The target is the biotin carboxyl carrier protein of acetyl-CoA carboxylase from a Caldisericota bacterium, or possibly one domain of it.

Target sequence: MKENILIKIFDSAYSLMLEENLVELTWESKSERIYIRRKRESSKNLPKIEKIGEKKVEEEEKEEKGRDFVRSPINGFFYRSPSPGAPPFVDVPCEVKKGQTLCIIEAMKVMNEIKAEKDMRILRVLVENGKEVKEGQELFEIE

The binder is a 112-residue nanobody, numbered sequentially like the target and not by an antibody scheme.

Starting design: EVQLVESGGGLVQAGGSLRLSCVASGIELDNRWHAWYRQPPGNERDWVATIISDTTYYADSVKGRFTVSRDNAKNTLYLQMNSLEPEDTATYYCWDRREDIWGQGTLVTVSS

Predicted complex (target, then binder):
């Protein structure tokens, strides 16, 4: 069984689904079958209401598995430290307190400190230092 | 035409103090990301301190001893270095993130 190759196939297929805005994809070989279905995003101006409150049971997949995130409030470039060569603001996994700086997002040559909104535990960092991020992009997985 | 010029280095005995200056020209220092780095003889350049707008950050090795500040009227960054140790001997550089430029450096020698 080649789990490593299946993981690679999944990653490639999901990336393709996002690029082509596909909601469903099936890949099949003689011994394995991968079926991927993703939730369609309704539009760029996603209506805030109906998808969250009414769609389905909310307790199964909500926040049980550390599925909460710190997200970028703006488009920009992600930095884990106050300067090149400096240690990162947070050395994950770690506990942080409300107000503690987590990272910096540089937008239009203006630096924006992203601070913890509450006491939380940072499980992992989801973006490489210096990489571009989009508004709403997940930066840290938290619990 | 953007330039950063450091000054204030020199020879000082352990336990002494120095204040380094970094005069900027061609840019305004207001609300910018600036840092001090140092290069010990024969070693790589190490981060010392950063100022982003009004927030300051320091390397653990200098925390409590060094203070970075800014005088916008003089367009100058300062690094106040107290309780100097021989390990602080290095050429000190200031850096501007936005223009990605360095000064020429100022040598600090701390004798034991």
């Amino acid at each position: 069984m080649k789990e490593n190759i299946l993981i690679k196939i999944f990653d490639s297929a999901y990336s393709l689904m996002l690029e082509e805005n596909l909601v469903e994809l099936t890949w099949e070989s003689k011994s394995e079958r991968i079926y991927i279905r993703r939730k369609r995003e309704s539009s760029k101006n996603l209506p805030k209401i109906e998808k969250i409150g009414e769609k389905k049971v909310e307790e199964e997949e909500k926040e049980e598995k550390g599925r909460d995130f710190v997200r970028s409030p703006i488009n920009g470039f992600f930095y884990r430290s106050p300067s090149p060569g400096a240690p990162p603001f947070v050395d994950v996994p770690c506990e942080v307190k409300k107000g503690q700086t987590l990272c910096i997002i540089e937008a239009m040559k203006v630096m924006n400190e992203i601070k913890a909104e509450k006491d939380m535990r940072i499980l992992r960092v989801l973006v490489e230092n210096g990489k571009e991020v989009k508004e709403g992009q997940e930066l840290f997985e938290i619990e | 035409e953007v330039q950063l010029v450091e000054s204030g280095g020199g020879l000082v005995q352990a336990g002494g103090s120095l204040r380094l200056s970094c005069v900027a020209s061609g840019i305004e220092l207001d609300n910018r990301w600036h840092a001090w780095y140092r290069q010990p003889p024969g070693n790589e350049r190490d981060w010392v301190a950063t100022i982003i707008s009004d927030t300051t950050y320091y390397a653990d090795s200098v925390k409590g001893r060094f203070t970075v500040s800014r005088d916008n009227a003089k367009n100058t960054l300062y690094l106040q270095m107290n309780s100097l140790e021989p390990e602080d001997t290095a050429t000190y550089y200031c850096w501007d993130r936005r223009e990605d430029i360095w000064g020429q450096g100022t040598l600090v020698t701390v004798s034991s």

The site on the target combines a proline-rich loop, Pro82 to Pro87, with nearby Tyr79, Phe89, Thr101, Ile104 and Met111 and the charged residues Glu106, Lys109, Glu113 and Lys115. Every swap below is in the binder, and the contact partners named for it belong to the target. All structures and outcomes here come from computation, and none has been measured in an experiment.

What does Arg97→Trp do in CDR3? The variant scores about level with the starting design, which remains the running best. Arginine forms a salt bridge with Glu106, hydrogen bonds to Tyr79 and lies against Tyr79 and Met111. Tryptophan gives up the polar bonds but covers all three residues, so broad packing may make up for the lost charge.

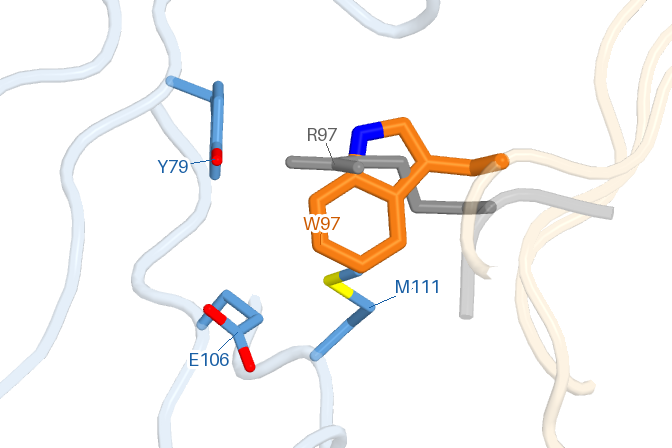
Arg97→Trp beside Tyr79, Glu106 and Met111, with the old side chain gray, the new one orange and target residues blue. Only one of the repeated predictions is pictured each time, with dashes for its possible hydrogen bonds; the text goes by what most predictions agree on, which may be fewer bonds.

How does Tyr57→Asp fare in CDR2? It scores below the running best. Tyrosine rests on Pro82 and Phe89 and hydrogen bonds to Glu113, whereas the aspartate variant cannot be placed reliably. Removing a ring from a hydrophobic patch and bringing a negative charge near Glu113 are both plausible costs.

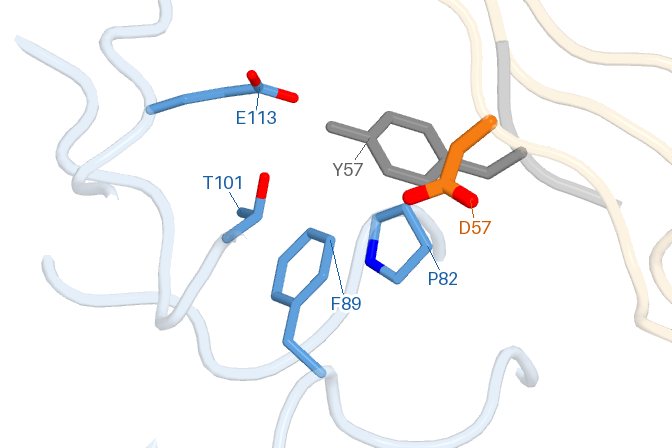
Tyr57→Asp with target Pro82, Phe89, Thr101 and Glu113.

What about Trp33→Ala in CDR1? This variant scores above the starting design and becomes the running best. Tryptophan touches Tyr79, Pro82, Ile104 and Met111 and hydrogen bonds to the Pro82 backbone, while alanine only grazes Met111. The contacts alone do not explain the gain, though the large ring may have crowded its neighbours.

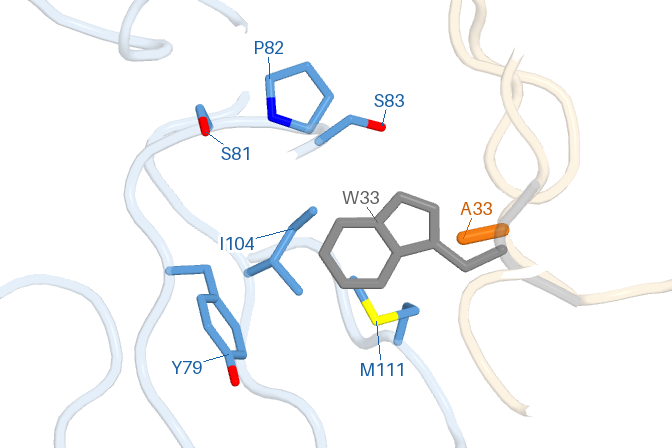
Trp33→Ala with target Tyr79, Pro82, Ile104 and Met111.

With Ala33 in place, what comes of Arg97→Asn? The score falls far below the running best. Arginine reaches Tyr79, Met111 and Glu106, but asparagine keeps no lasting contact, probably because it is too short. Binder Thr50 gains some packing against Ser83, which does not make up the loss.

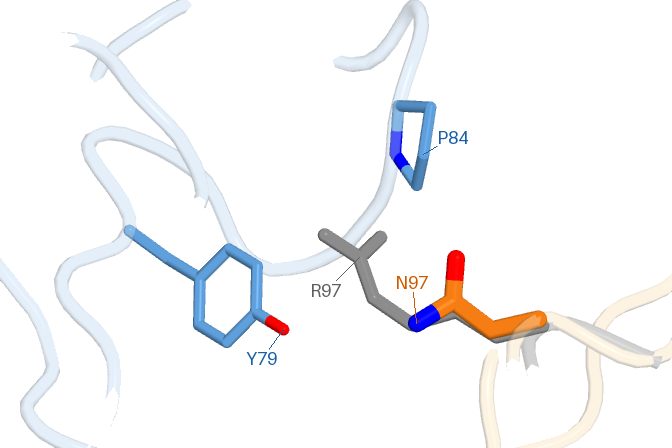
Arg97→Asn near target Tyr79 and Pro84, with the old binder laid onto the new pose.

Where does Thr55→Ser + Tyr57→Phe + Arg98→Ala land? It scores above the running best, and all three swaps carry forward. In CDR2, Ser55 hydrogen bonds to Glu113, where threonine only packed. Phe57 loses tyrosine's hydrogen bonds to Thr101 and Glu113 but sits against Pro82, Phe89 and Thr101.

In CDR3, Ala98 still touches Lys109 without holding a positive charge beside it. Binder Glu99 now forms a salt bridge with that lysine, and Ala33 settles against Met111. Relief of charge repulsion is a reasonable explanation, but no single swap can take the credit.

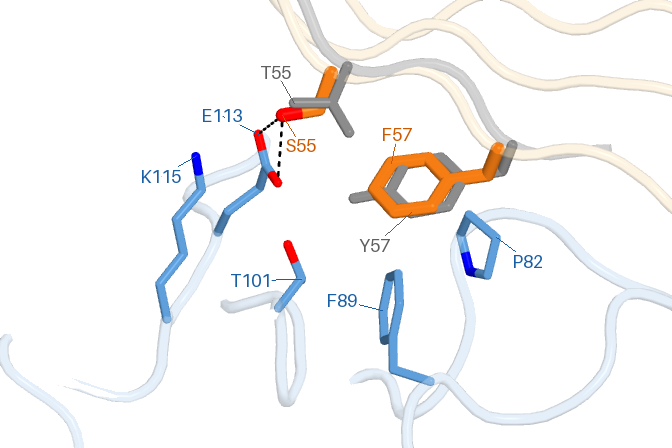
Tyr57→Phe + Thr55→Ser with target Pro82, Phe89, Thr101 and Glu113.

What happens with Ala33→Trp + Ile52→Arg + Arg97→His? The variant scores far below the running best, and the binder shifts on the target. Trp33 engages Pro82, Ser83 and Pro84. Arg52 in CDR2 gives up isoleucine's contact with Pro82 and takes over the Glu106 salt bridge, while His97 holds nothing steadily. Both of the binder's contacts with Lys109 disappear, so the new bonds seem to come at the expense of CDR3's hold.

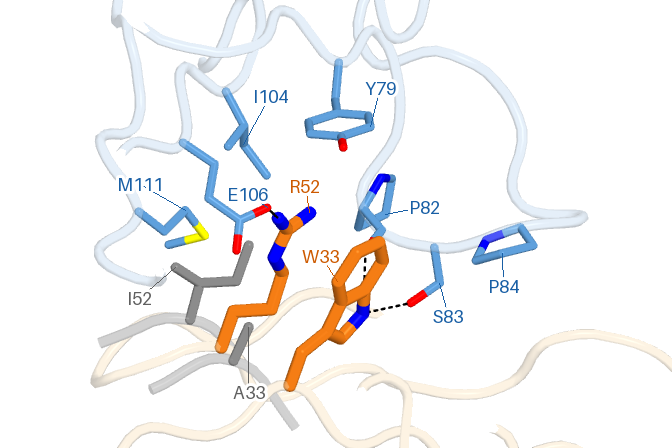
Ile52→Arg + Ala33→Trp with target Pro82, Ser83, Ile104, Glu106 and Met111.

How does Ser55→Tyr compare? It scores far below the running best. Tyrosine lies against Glu113 and Lys115 but lacks serine's hydrogen bond to Glu113, and binder Phe57 loses touch with Thr101. A small hydrogen-bond donor appears to suit this charged spot better than a bulky ring.

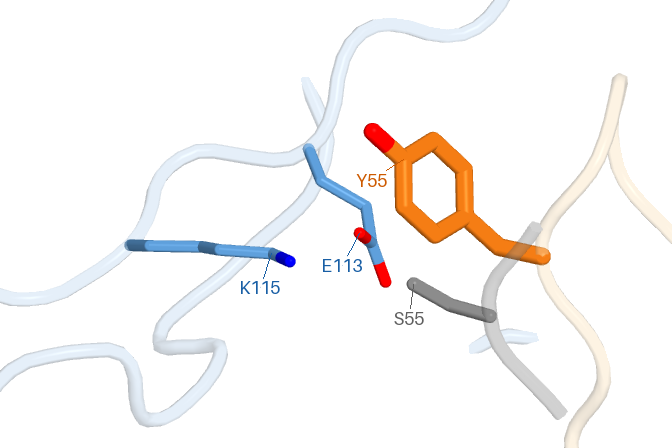
Ser55→Tyr with target Glu113 and Lys115.

And Arg97→His on its own? This one scores below the running best. Histidine keeps the Met111 contact but trades the salt bridge with Glu106 for a hydrogen bond. Shorter and mostly neutral, it may offer neither arginine's charge nor tryptophan's broad surface.

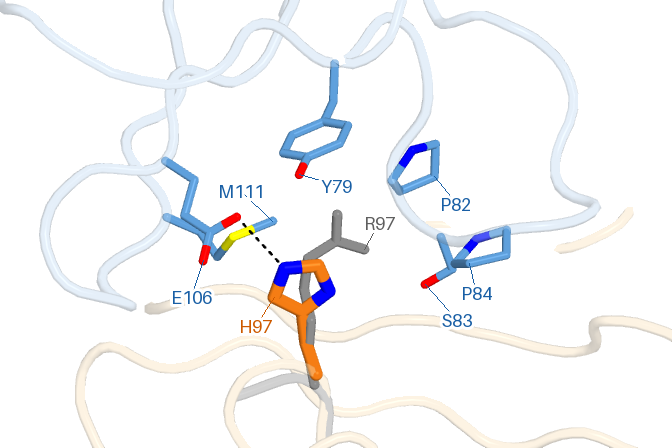
Arg97→His with target Tyr79, Glu106 and Met111.

What follows from Thr50→Gln + Ser55→Asn + Phe57→Lys, all in CDR2? The result scores far below the running best, with no dependable binding position. Thr50 had packed against Pro82 and hydrogen bonded to Ser83, Ser55 had bonded to Glu113, and Phe57 had covered Pro82 and Phe89. Lysine looks a poor substitute on that hydrophobic patch, though any of the swaps could contribute.

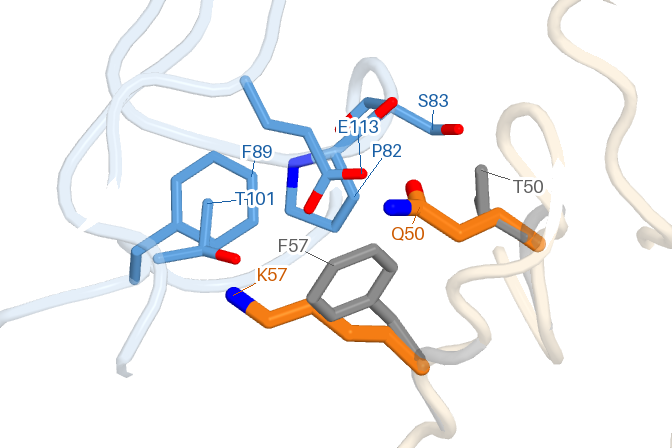
Phe57→Lys + Thr50→Gln near target Pro82, Ser83 and Phe89, with the variant laid onto the earlier design's pose.

How does Ala33→Trp + Arg97→Tyr + Ala98→Arg turn out? It scores far below the running best. Trp33 makes extensive contacts, including hydrogen bonds to Pro82 and Ser83, and Tyr97 bonds to Tyr79 while lying against Glu106 and Met111. Yet the Glu106 salt bridge is gone, as is the one from binder Glu99 to Lys109, which Arg98 again touches. Binder Ile52 also leaves Pro82. The added contacts seem not to repay the lost ones.

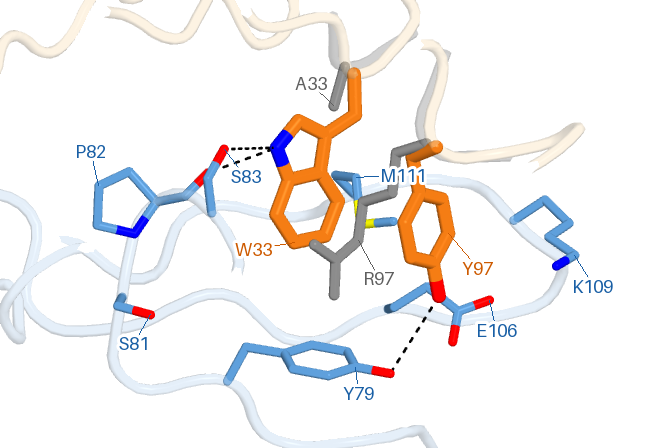
Arg97→Tyr + Ala33→Trp with target Tyr79, Pro82, Ser83, Glu106 and Met111.

What is the effect of Ile52→Leu + Ser55→Tyr + Trp95→Tyr? The variant scores far below the running best, and its placement is uncertain. The swaps alter Ile52's fit against Pro82 and Ile104, Ser55's bond to Glu113, and the CDR3 ring that rests on Pro84. Tyr55 was already costly alone, so little can be concluded about the other two.

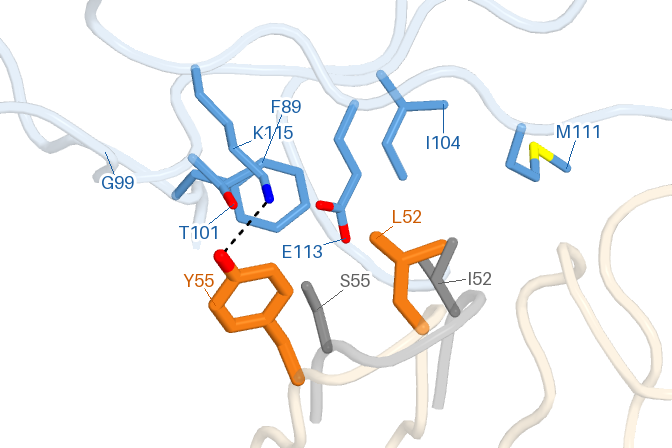
Ile52→Leu + Ser55→Tyr with target Ile104, Met111, Glu113 and Lys115.

Where does Thr50→Ala + Ser55→Asn + Arg97→Ser leave the design? It scores far below the running best and finds no convincing pose. Alanine cannot make threonine's hydrogen bond to Ser83, and serine is probably too short to reach Glu106 and Met111 as arginine does. Whether Asn55 could stand in for serine at Glu113 remains open.

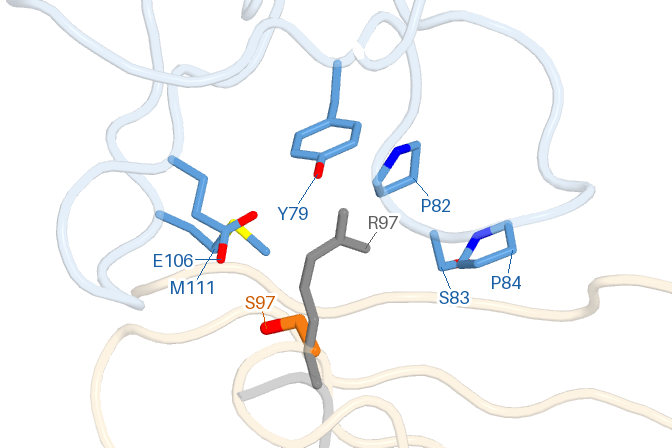
Arg97→Ser with target Tyr79, Glu106 and Met111.

What about Ile52→Gln + Ser55→Pro + Arg97→Gln? Its score is far below that of the running best, with no trustworthy arrangement of the two proteins. A polar group replaces the hydrophobic one on Pro82 and Ile104, proline has no donor for Glu113, and glutamine has no charge for Glu106. Each is a plausible cause.

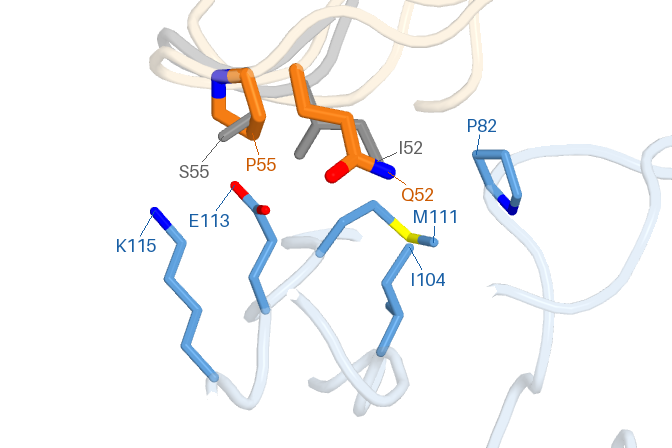
Ile52→Gln + Ser55→Pro near target Pro82, Ile104 and Glu113, with the variant laid onto the earlier design's pose.

How does Thr50→Leu + Trp95→Leu + Arg97→Phe fare? This variant scores far below the running best and cannot be positioned with confidence. It removes the hydroxyl that bonds to Ser83, the ring on Pro84 and the charge paired with Glu106. Hydrophobic side chains alone seem unable to replace that mix.

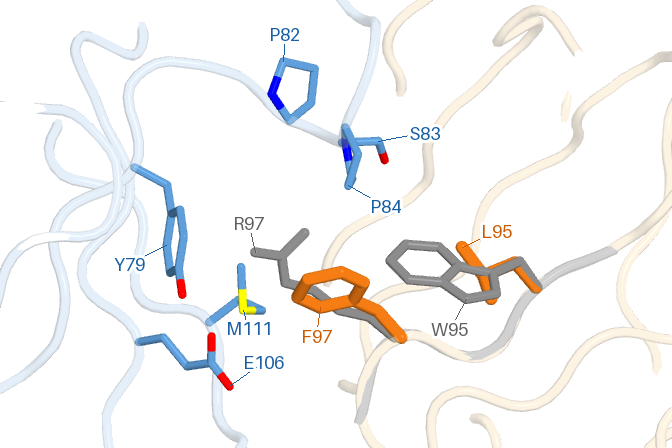
Arg97→Phe + Trp95→Leu near target Pro84, Glu106 and Met111, with the variant laid onto the earlier design's pose.

What does Ala33→Phe do? It scores far below the running best. Phenylalanine keeps alanine's contact with Met111 and adds Pro82 and Ser83, but binder Ile52 loses Pro82. Together with the earlier gain from removing tryptophan, this suggests that a ring here competes with its neighbours for space.

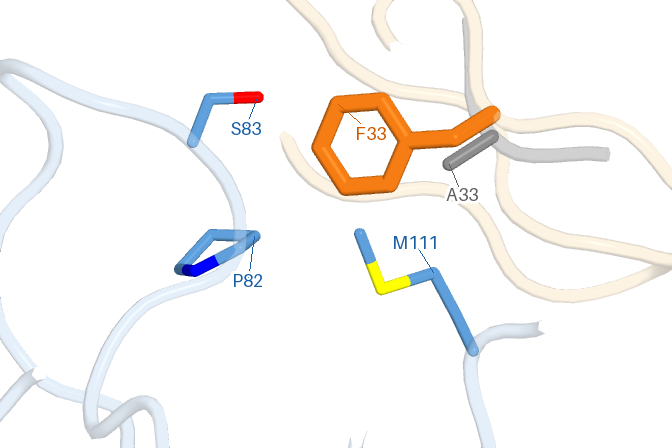
Ala33→Phe with target Pro82, Ser83 and Met111.

And Thr50→Asn + Ile52→Val + Phe57→Trp? The combination scores far below the running best. Asn50 keeps threonine's contacts and adds a hydrogen bond to the Pro82 backbone, while Trp57 keeps phenylalanine's and adds Glu113. However, Val52 touches Met111 in place of Pro82 and Ile104, and the binder's framework Trp47 also loses Pro82. Disturbed packing around that proline may outweigh the additions.

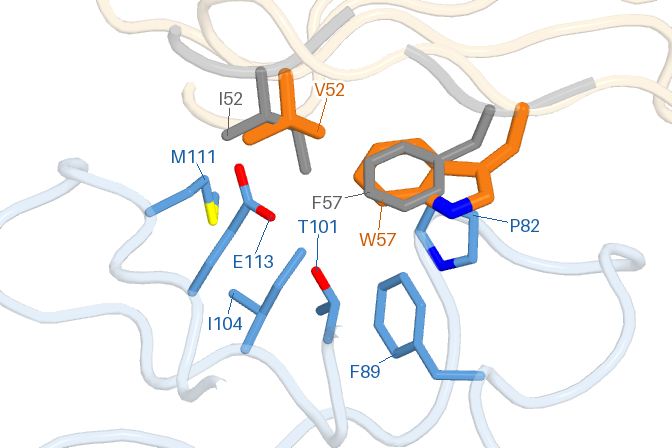
Phe57→Trp + Ile52→Val with target Pro82, Phe89, Ile104, Met111 and Glu113.

The best design overall carries Trp33→Ala + Thr55→Ser + Tyr57→Phe + Arg98→Ala. It scores far above the starting design, and its interface is predicted with moderate confidence.

Final design: EVQLVESGGGLVQAGGSLRLSCVASGIELDNRAHAWYRQPPGNERDWVATIISDSTFYADSVKGRFTVSRDNAKNTLYLQMNSLEPEDTATYYCWDRAEDIWGQGTLVTVSS

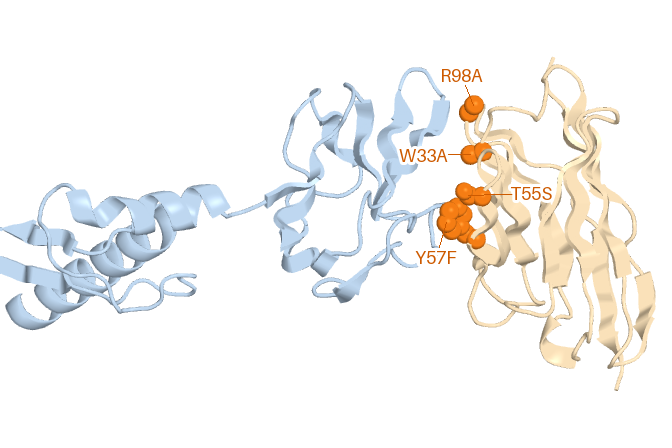
The whole final complex, with the target pale blue, the binder pale orange and side chains that differ from the start as orange spheres.

For this target, the predictions favor a close fit around Pro82, made by binder Trp47, Thr50, Ile52 and Phe57. Position 57 suits an aromatic ring that also covers Phe89, position 52 a hydrophobic side chain reaching Ile104, and position 50 a small hydroxyl-bearing one for Ser83. Binder Trp95 and framework Tyr37 hold Pro84 by packing and a backbone hydrogen bond. Of these positions, only 57 was varied alone, so the other preferences are less certain.

Around that core, the predictions favor a small donor at binder position 55 for Glu113, a long, positive Arg97 for Glu106 and Met111, and a small, neutral residue at 98 beside the Glu99 salt bridge to Lys109. Tryptophan at 97 held level, but was tried only in the starting design. The features to avoid are rings at 33, bulk at 55, a charge at 57, short side chains at 97 and probably a positive charge next to the target's Lys109.